# Fitting a helical minibinder to Bbp31

This site on Bbp31, a protein from Burkholderiaceae, mixes exposed leucines and valines with glutamates and an arginine. A binder has to cover the hydrophobic side chains while leaving their charged neighbours access to water or a polar partner.

The target sequence is MNNIPQAYLHTPSELVVLLVRAGWSQEEIANETESTQATISRILHGMHKDPKYSLVVKLRNAVLKLEELVE

The 94-residue starting binder is SAREEVKKEVREFKRKAERATSKEEIRRLFREAFRKIVKILKKEGVNVRKARKRARSGLKDVKENAEKYSLSLVRLILYATLLRIVIELLKQLQ

Co-folded model of the target and the binder:
């Protein structure tokens, strides 16, 4: 049984922080998650507490995609 | 292979950092993982200069904000920094 992926355990803002710190621009995150840079900025800064579930899933998938390159 | 050895070091950092009980321990684990990864990849001719700058910057950020950043956030920031470093270095492999 694999460990629960780290992406599954992170809040939306933590997922965005991880992607940004790993080298993604807010625009790249927005494109990958089919959202806007403004939405990503609000999530990053804790100004969007309840993003849609579909957006959270797409953020988690982006982190998993990143991790696949190195795990 | 060098790629697989590096991936192993990333997994080990993630595992050890999850169990760490202090921010200083996470910083030490990060330095250890980084040194091992650099050692592996320098043998392959990979240029590590930018990676060293990123590692120093990440460590400086979490050290200077030690009172402000939670243990969880320090772990996240250094893990993300390590991922960025490894992705950039692995792109240089032939």
């Amino acid at each position: 049984m694999n460990n629960i992926p780290q992406a599954y355990l992170h809040t939306p803002s933590e997922l965005v922080v991880l992607l940004v710190r790993a080298g993604w621009s807010q625009e790249e995150i927005a494109n990958e998650t089919e959202s806007t840079q403004a939405t990503i900025s609000r999530i990053l800064h804790g100004m969007h507490k309840d993003p849609k579930y579909s957006l959270v899933v797409k953020l988690r998938n982006a982190v998993l995609k990143l991790e696949e390159l190195v795990e | 292979s060098a790629r697989e050895e590096v991936k192993k070091e990333v997994r080990e950092f993630k595992r050890k950092a999850e169990r760490a009980t202090s921010k200083e321990e996470i910083r030490r684990l990060f330095r250890e993982a980084f040194r091992k990864i650099v050692k592996i990849l320098k043998k392959e001719g990979v240029n590590v200069r930018k990676a060293r700058k990123r590692a120093r910057s990440g460590l400086k950020d979490v050290k200077e904000n030690a009172e402000k950043y939670s243990l969880s956030l320090v772990r996240l920031i250094l893990y993300a920094t390590l991922l960025r470093i490894v992705i950039e270095l692995l792109k240089q492999l032939q």

All structures and outcomes here come from computation, not from measurements of binding. Each round makes replacements in the template, the best binder so far. At first, the binder's helix 4 lies across the target from E14 to V70, flanked by contacts from helices 1 and 3.

## Helix 4 and the hydrophobic surface

Round 1 makes L83F and L90E in helix 4, where L83 rests on target L66 and L90 grazes L69 and V70. The modelled interface deteriorates. F83 reaches target L66, E67 and V70, but E90 finds no steady partner, and binder Y79 and I87 lose hydrophobic contacts. The ring may disturb its neighbours, though the new charge could also be responsible.

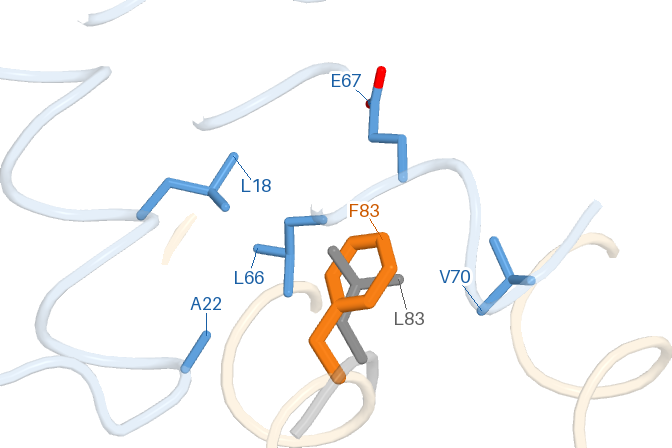
L83F beside target L66, E67 and V70, with the old side chain gray, the new one orange and target residues blue. Here and below, any dashes link polar atoms that lie close in one sampled model; the description keeps to bonds found in a majority of the models.

Round 2 combines L76H and Y79Q. In helix 4, L76 covers target E14, V17 and L18, while Y79 touches L18 and hydrogen-bonds to E67 and E71. The modelled interface deteriorates sharply, and no reliable binding arrangement emerges. Making both residues more polar plausibly leaves target L18 poorly covered.

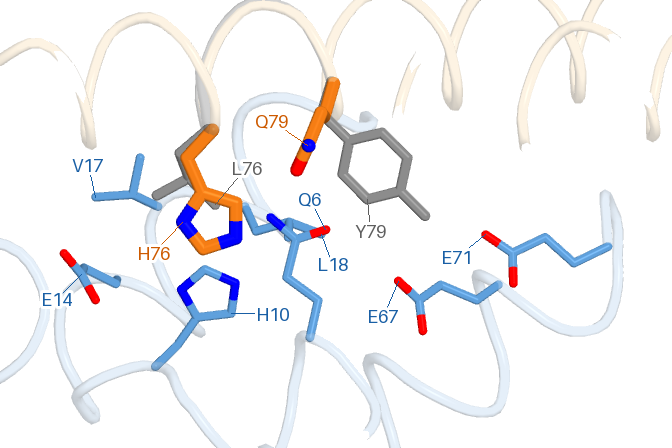
L76H and Y79Q laid onto the template's pose, near target E14, V17, L18, E67 and E71.

Round 3 tries L76S and Y79F at those same positions, adding K14R in helix 1, where the lysine touches target Q6 and forms salt bridges with E67 and E71. A large deterioration of the modelled interface follows. The binder shifts, with R14 keeping the salt bridges and S76 hydrogen-bonding to target Q6 and H10. F79 makes only glancing contacts, and losing the hydroxyl that engaged the glutamates may be part of the cost.

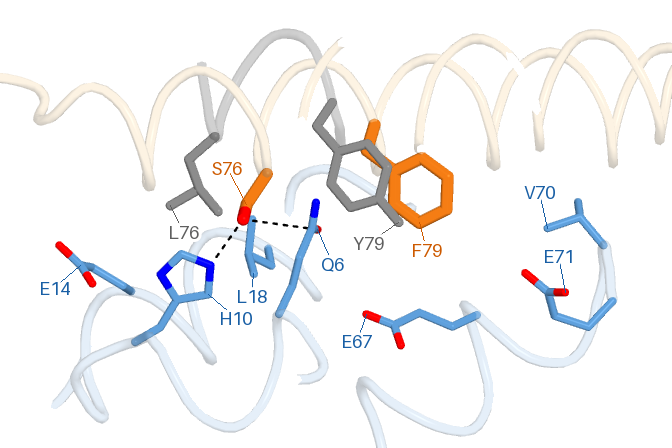
L76S and Y79F with target Q6, H10, L18, E67 and E71.

Round 4 pairs Y79R with A80M, replacing the hydrogen-bonding tyrosine and an alanine tucked against target L18 and R21. The modelled interface deteriorates severely, leaving the binder's placement uncertain. Methionine may be too bulky here, and arginine may substitute poorly for a flat ring.

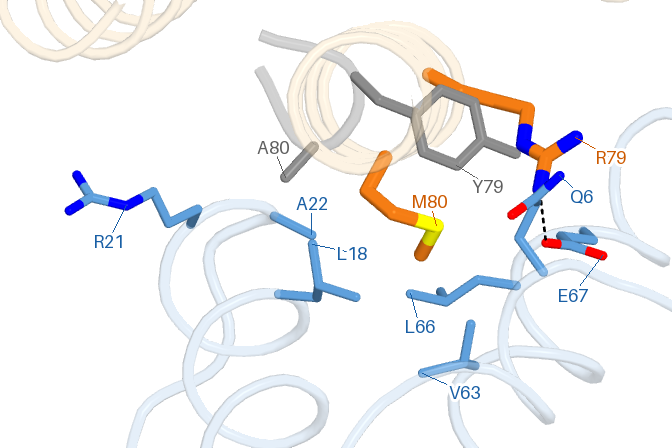
A80M and Y79R near target L18, R21, A22 and E67.

## The margins of the site

Round 5 makes K7E in helix 1 and R84Q in helix 4. K7 lies against target V70 and E71, and R84 against A22 and G23. The modelled interface deteriorates greatly, with no dependable pose. Removing positive charge opposite an acidic target might matter, but there are no contacts to confirm this.

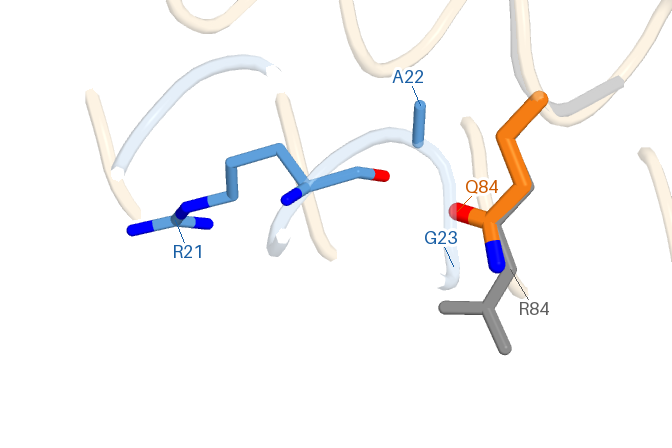
R84Q beside target R21, A22 and G23.

Round 6 brings together E18Q, at a helix 1 residue that brushes target Q6, and L76Y, at the leucine over E14, V17 and L18. Again the modelled interface deteriorates sharply. The complex cannot be placed with confidence, perhaps because the ring lacks room.

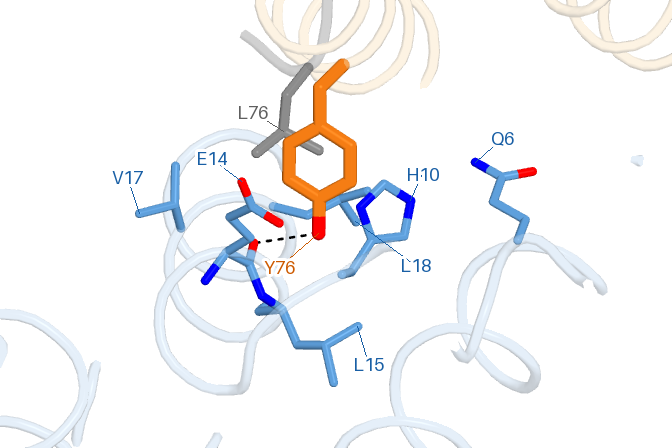
L76Y among target H10, E14, V17 and L18.

Round 7 replaces that leucine through L76F and adds S72M one turn earlier, where serine grazes target E14. The result is a steep deterioration of the modelled interface and no trustworthy pose. Both side chains grow, so crowding is a reasonable guess.

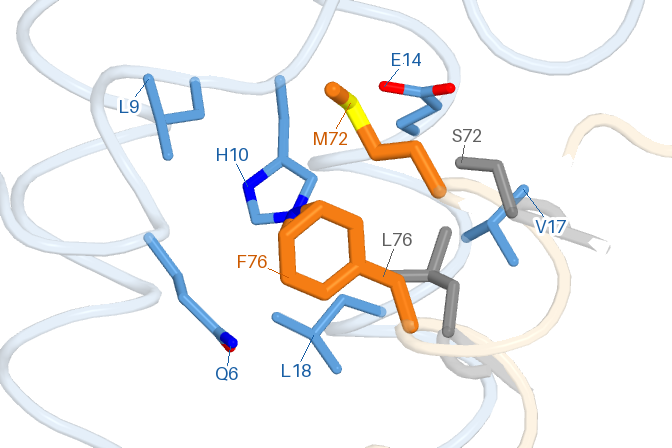
L76F and S72M near target H10, E14, V17 and L18.

Round 8 makes S57E in helix 3 and L73I in helix 4, neither of which has a steady target contact. The modelled interface improves, and both replacements enter the template. I73 now meets target E14, E57 stays out of contact, and binder Y79 loses target L18. Isoleucine's branch may fit better here, although glutamate could instead help by stabilising helix 3.

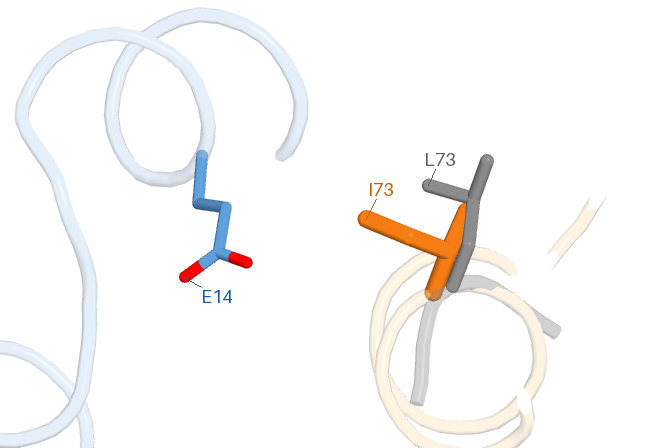
L73I next to target E14.

## The packing face of helix 4

Round 9 combines K7L, I87L and L90I. K7 touches target V70 and E71, I87 sits on L66, L69 and V70, and L90 skims L69. The modelled interface deteriorates. L7 keeps only target V70, L87 loosens against all its partners, and I90 has no lasting contact. Leucine and isoleucine are isomers, so the looser fit at 87 suggests that shape matters as well as hydrophobicity.

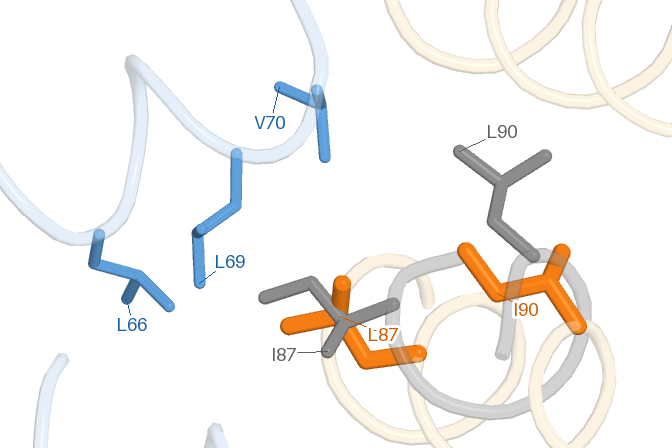
I87L and L90I beside target L66, L69 and V70.

Round 10 tries L76A and I77T. In this template L76 contacts target H10, E14, V17 and L18, and I77 lies against R21. The modelled interface deteriorates markedly. T77 retains target R21 and binder S72 gains a hydrogen bond to E14, but A76 only brushes E14 and V17. Shortening the leucine probably leaves a gap in this setting.

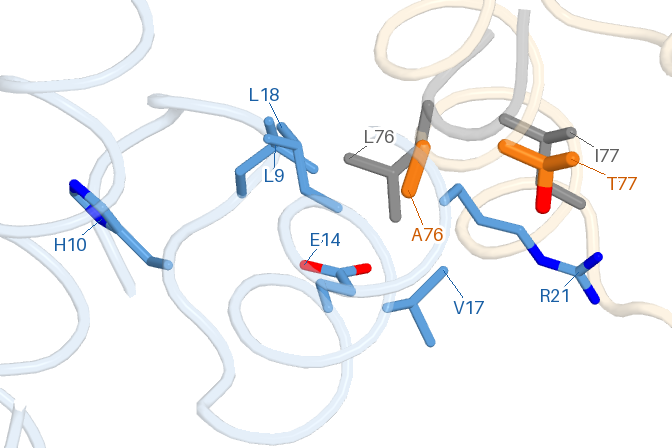
L76A and I77T with target E14, V17, L18 and R21.

Round 11 makes I77T with A80G; both old residues touch target R21, and A80 also touches L18. This time the modelled interface improves, and the pair is carried forward. T77 holds its contact, while G80 only lightly meets the target. Binder Y79 regains target L18, V10 meets V70, and S72 hydrogen-bonds to E14, although L76 loses V17 and I87 loses L66. Removing a methyl group may let helix 4 settle differently, offsetting glycine's usual cost to a helix.

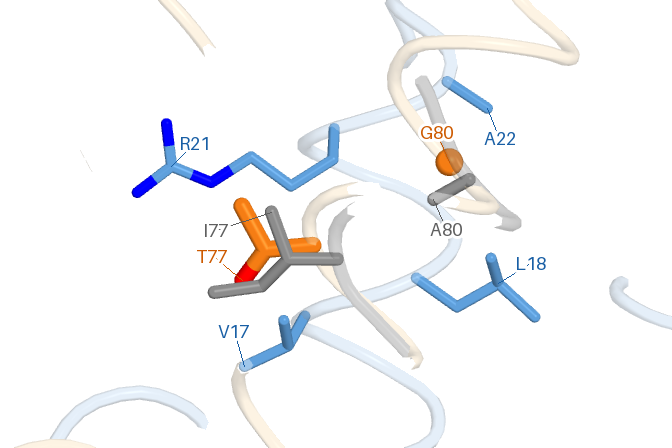
A80G and I77T facing target V17, L18, R21 and A22.

## The stretch facing target E14

Round 12 pairs L76A with R84F. L76 now touches target H10, E14 and L18, and R84 still covers A22 and G23. The modelled interface is essentially unchanged, so the template stays. F84 keeps the arginine's partners, and A76 sits against target E14 and V17. The contrast with round 10 suggests that G80 may let a short side chain reach the surface, though R84F complicates the comparison.

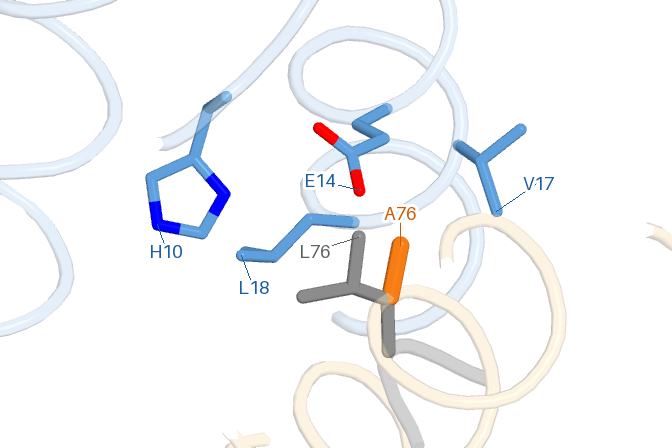
L76A near target H10, E14, V17 and L18.

Round 13 makes R54K, at a helix 3 residue without a steady partner, and S72G, at the serine hydrogen-bonded to target E14. The modelled interface holds level, and neither replacement is kept. K54 stays out of contact, G72 just grazes target E14, and binder I73 gains V17. The hydrogen bond seems dispensable, perhaps because water can supply it.

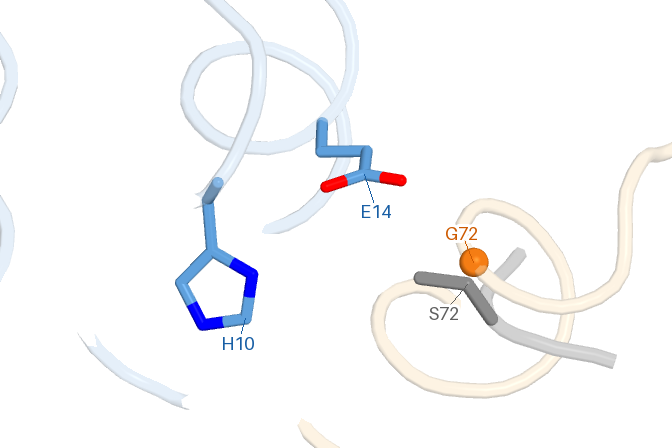
S72G beside target H10 and E14.

Round 14 combines K7R, S72G and L76A. K7 rests on target V70, S72 bonds to E14, and L76 touches H10, E14 and L18. The modelled interface improves, and all three join the template. R7 forms a salt bridge with target E71, G72 skims E14, and A76 fits against E14, V17 and L18. Binder E18 also reaches target Y8. Smaller side chains may allow a closer fit while arginine secures the edge, but no replacement earns the credit alone.

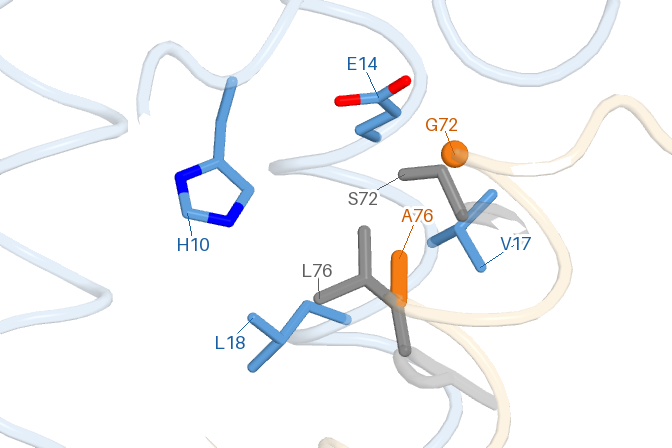
L76A and S72G with target H10, E14, V17 and L18.

## The acidic edge and the G23 loop

Round 15 makes Y79E and R84P. Y79 lies on target L18 and E67 and hydrogen-bonds to the latter, while R84 covers A22 and G23. The modelled interface deteriorates. E79 gains a hydrogen bond to target H10 but sits near the like charge of E67, and P84 keeps only A22. Charge repulsion and proline's disruption of the helix are both likely costs.

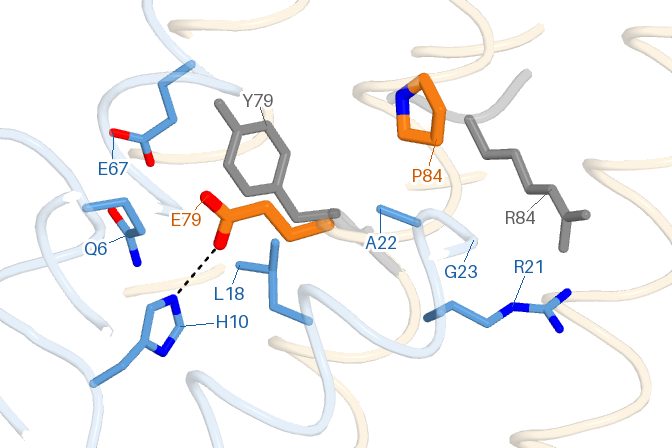
Y79E and R84P near target H10, L18, A22, G23 and E67.

Round 16 tries R7S and R84K, replacing the arginines that meet target E71 and the A22–G23 turn, respectively. The modelled interface shows no clear change, and the template stands. S7 hydrogen-bonds to target E71 and the V70 backbone, perhaps compensating for the salt bridge, while K84 preserves the old contacts.

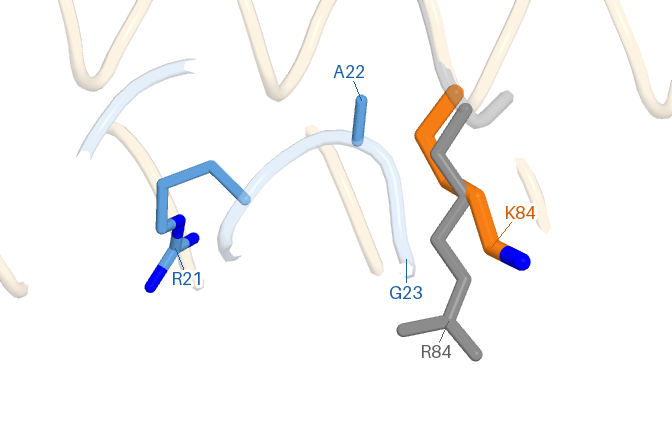
R84K alongside target R21, A22 and G23.

Round 17 pairs R7E, at the salt bridge to target E71, with L83Y, at the leucine on L66. The modelled interface stays about level, so neither is adopted. E7 touches target V70 and E71. Y83 spreads across L18, L66, E67 and V70 and hydrogen-bonds to E67, while binder Y79 loses its own bond there. The new contacts may simply trade against the old.

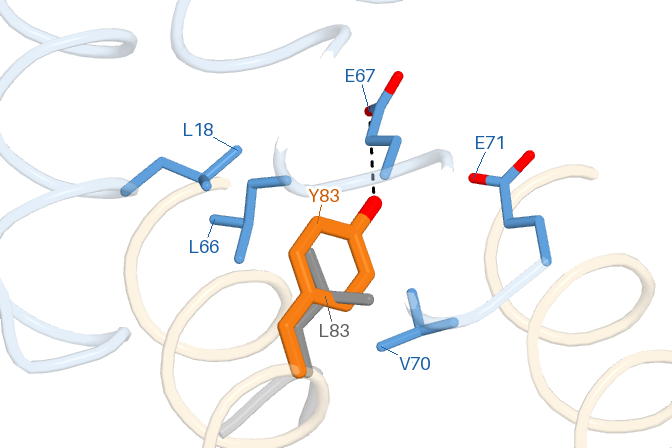
L83Y among target L18, L66, E67, V70 and E71.

## The complete interface

The best design comes from round 14 and carries K7R, S57E, S72G, L73I, L76A, I77T and A80G. Its interface is confidently predicted and greatly improved over the start.

Its sequence is SAREEVRKEVREFKRKAERATSKEEIRRLFREAFRKIVKILKKEGVNVRKARKRAREGLKDVKENAEKYSLGIVRATLYGTLLRIVIELLKQLQ

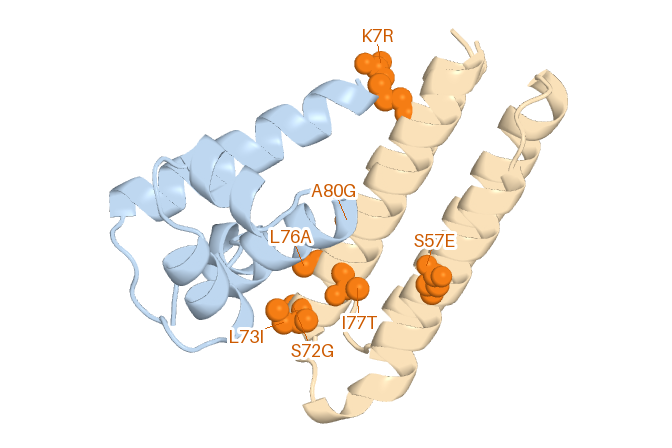
The final complex, with the target pale blue, the binder pale orange and side chains that differ from the start as orange spheres.

The predictions favor a helix with small residues facing target E14, V17 and L18: glycine at 72 and 80, and alanine at 76, which fares well only in designs containing G80. Binder I73 borders this patch. Further along, hydrophobic L83, V86 and I87, helped by V10, cover target L66, L69 and V70.

They also favor polar partners for the target's charges. Binder Y79 combines a ring on target L18 with a hydroxyl for E67, which also pairs with binder K14. Target R21 receives a salt bridge from D61, a hydrogen bond from T81 and packing from T77. Positions 7 and 84 are more permissive, depending on their company.

The modelled outcomes argue against rings at 76, bulk at 72 or 80, replacing Y79 or I87, and proline within helix 4. Each warning rests on combined replacements, so it is a guide to what to test first.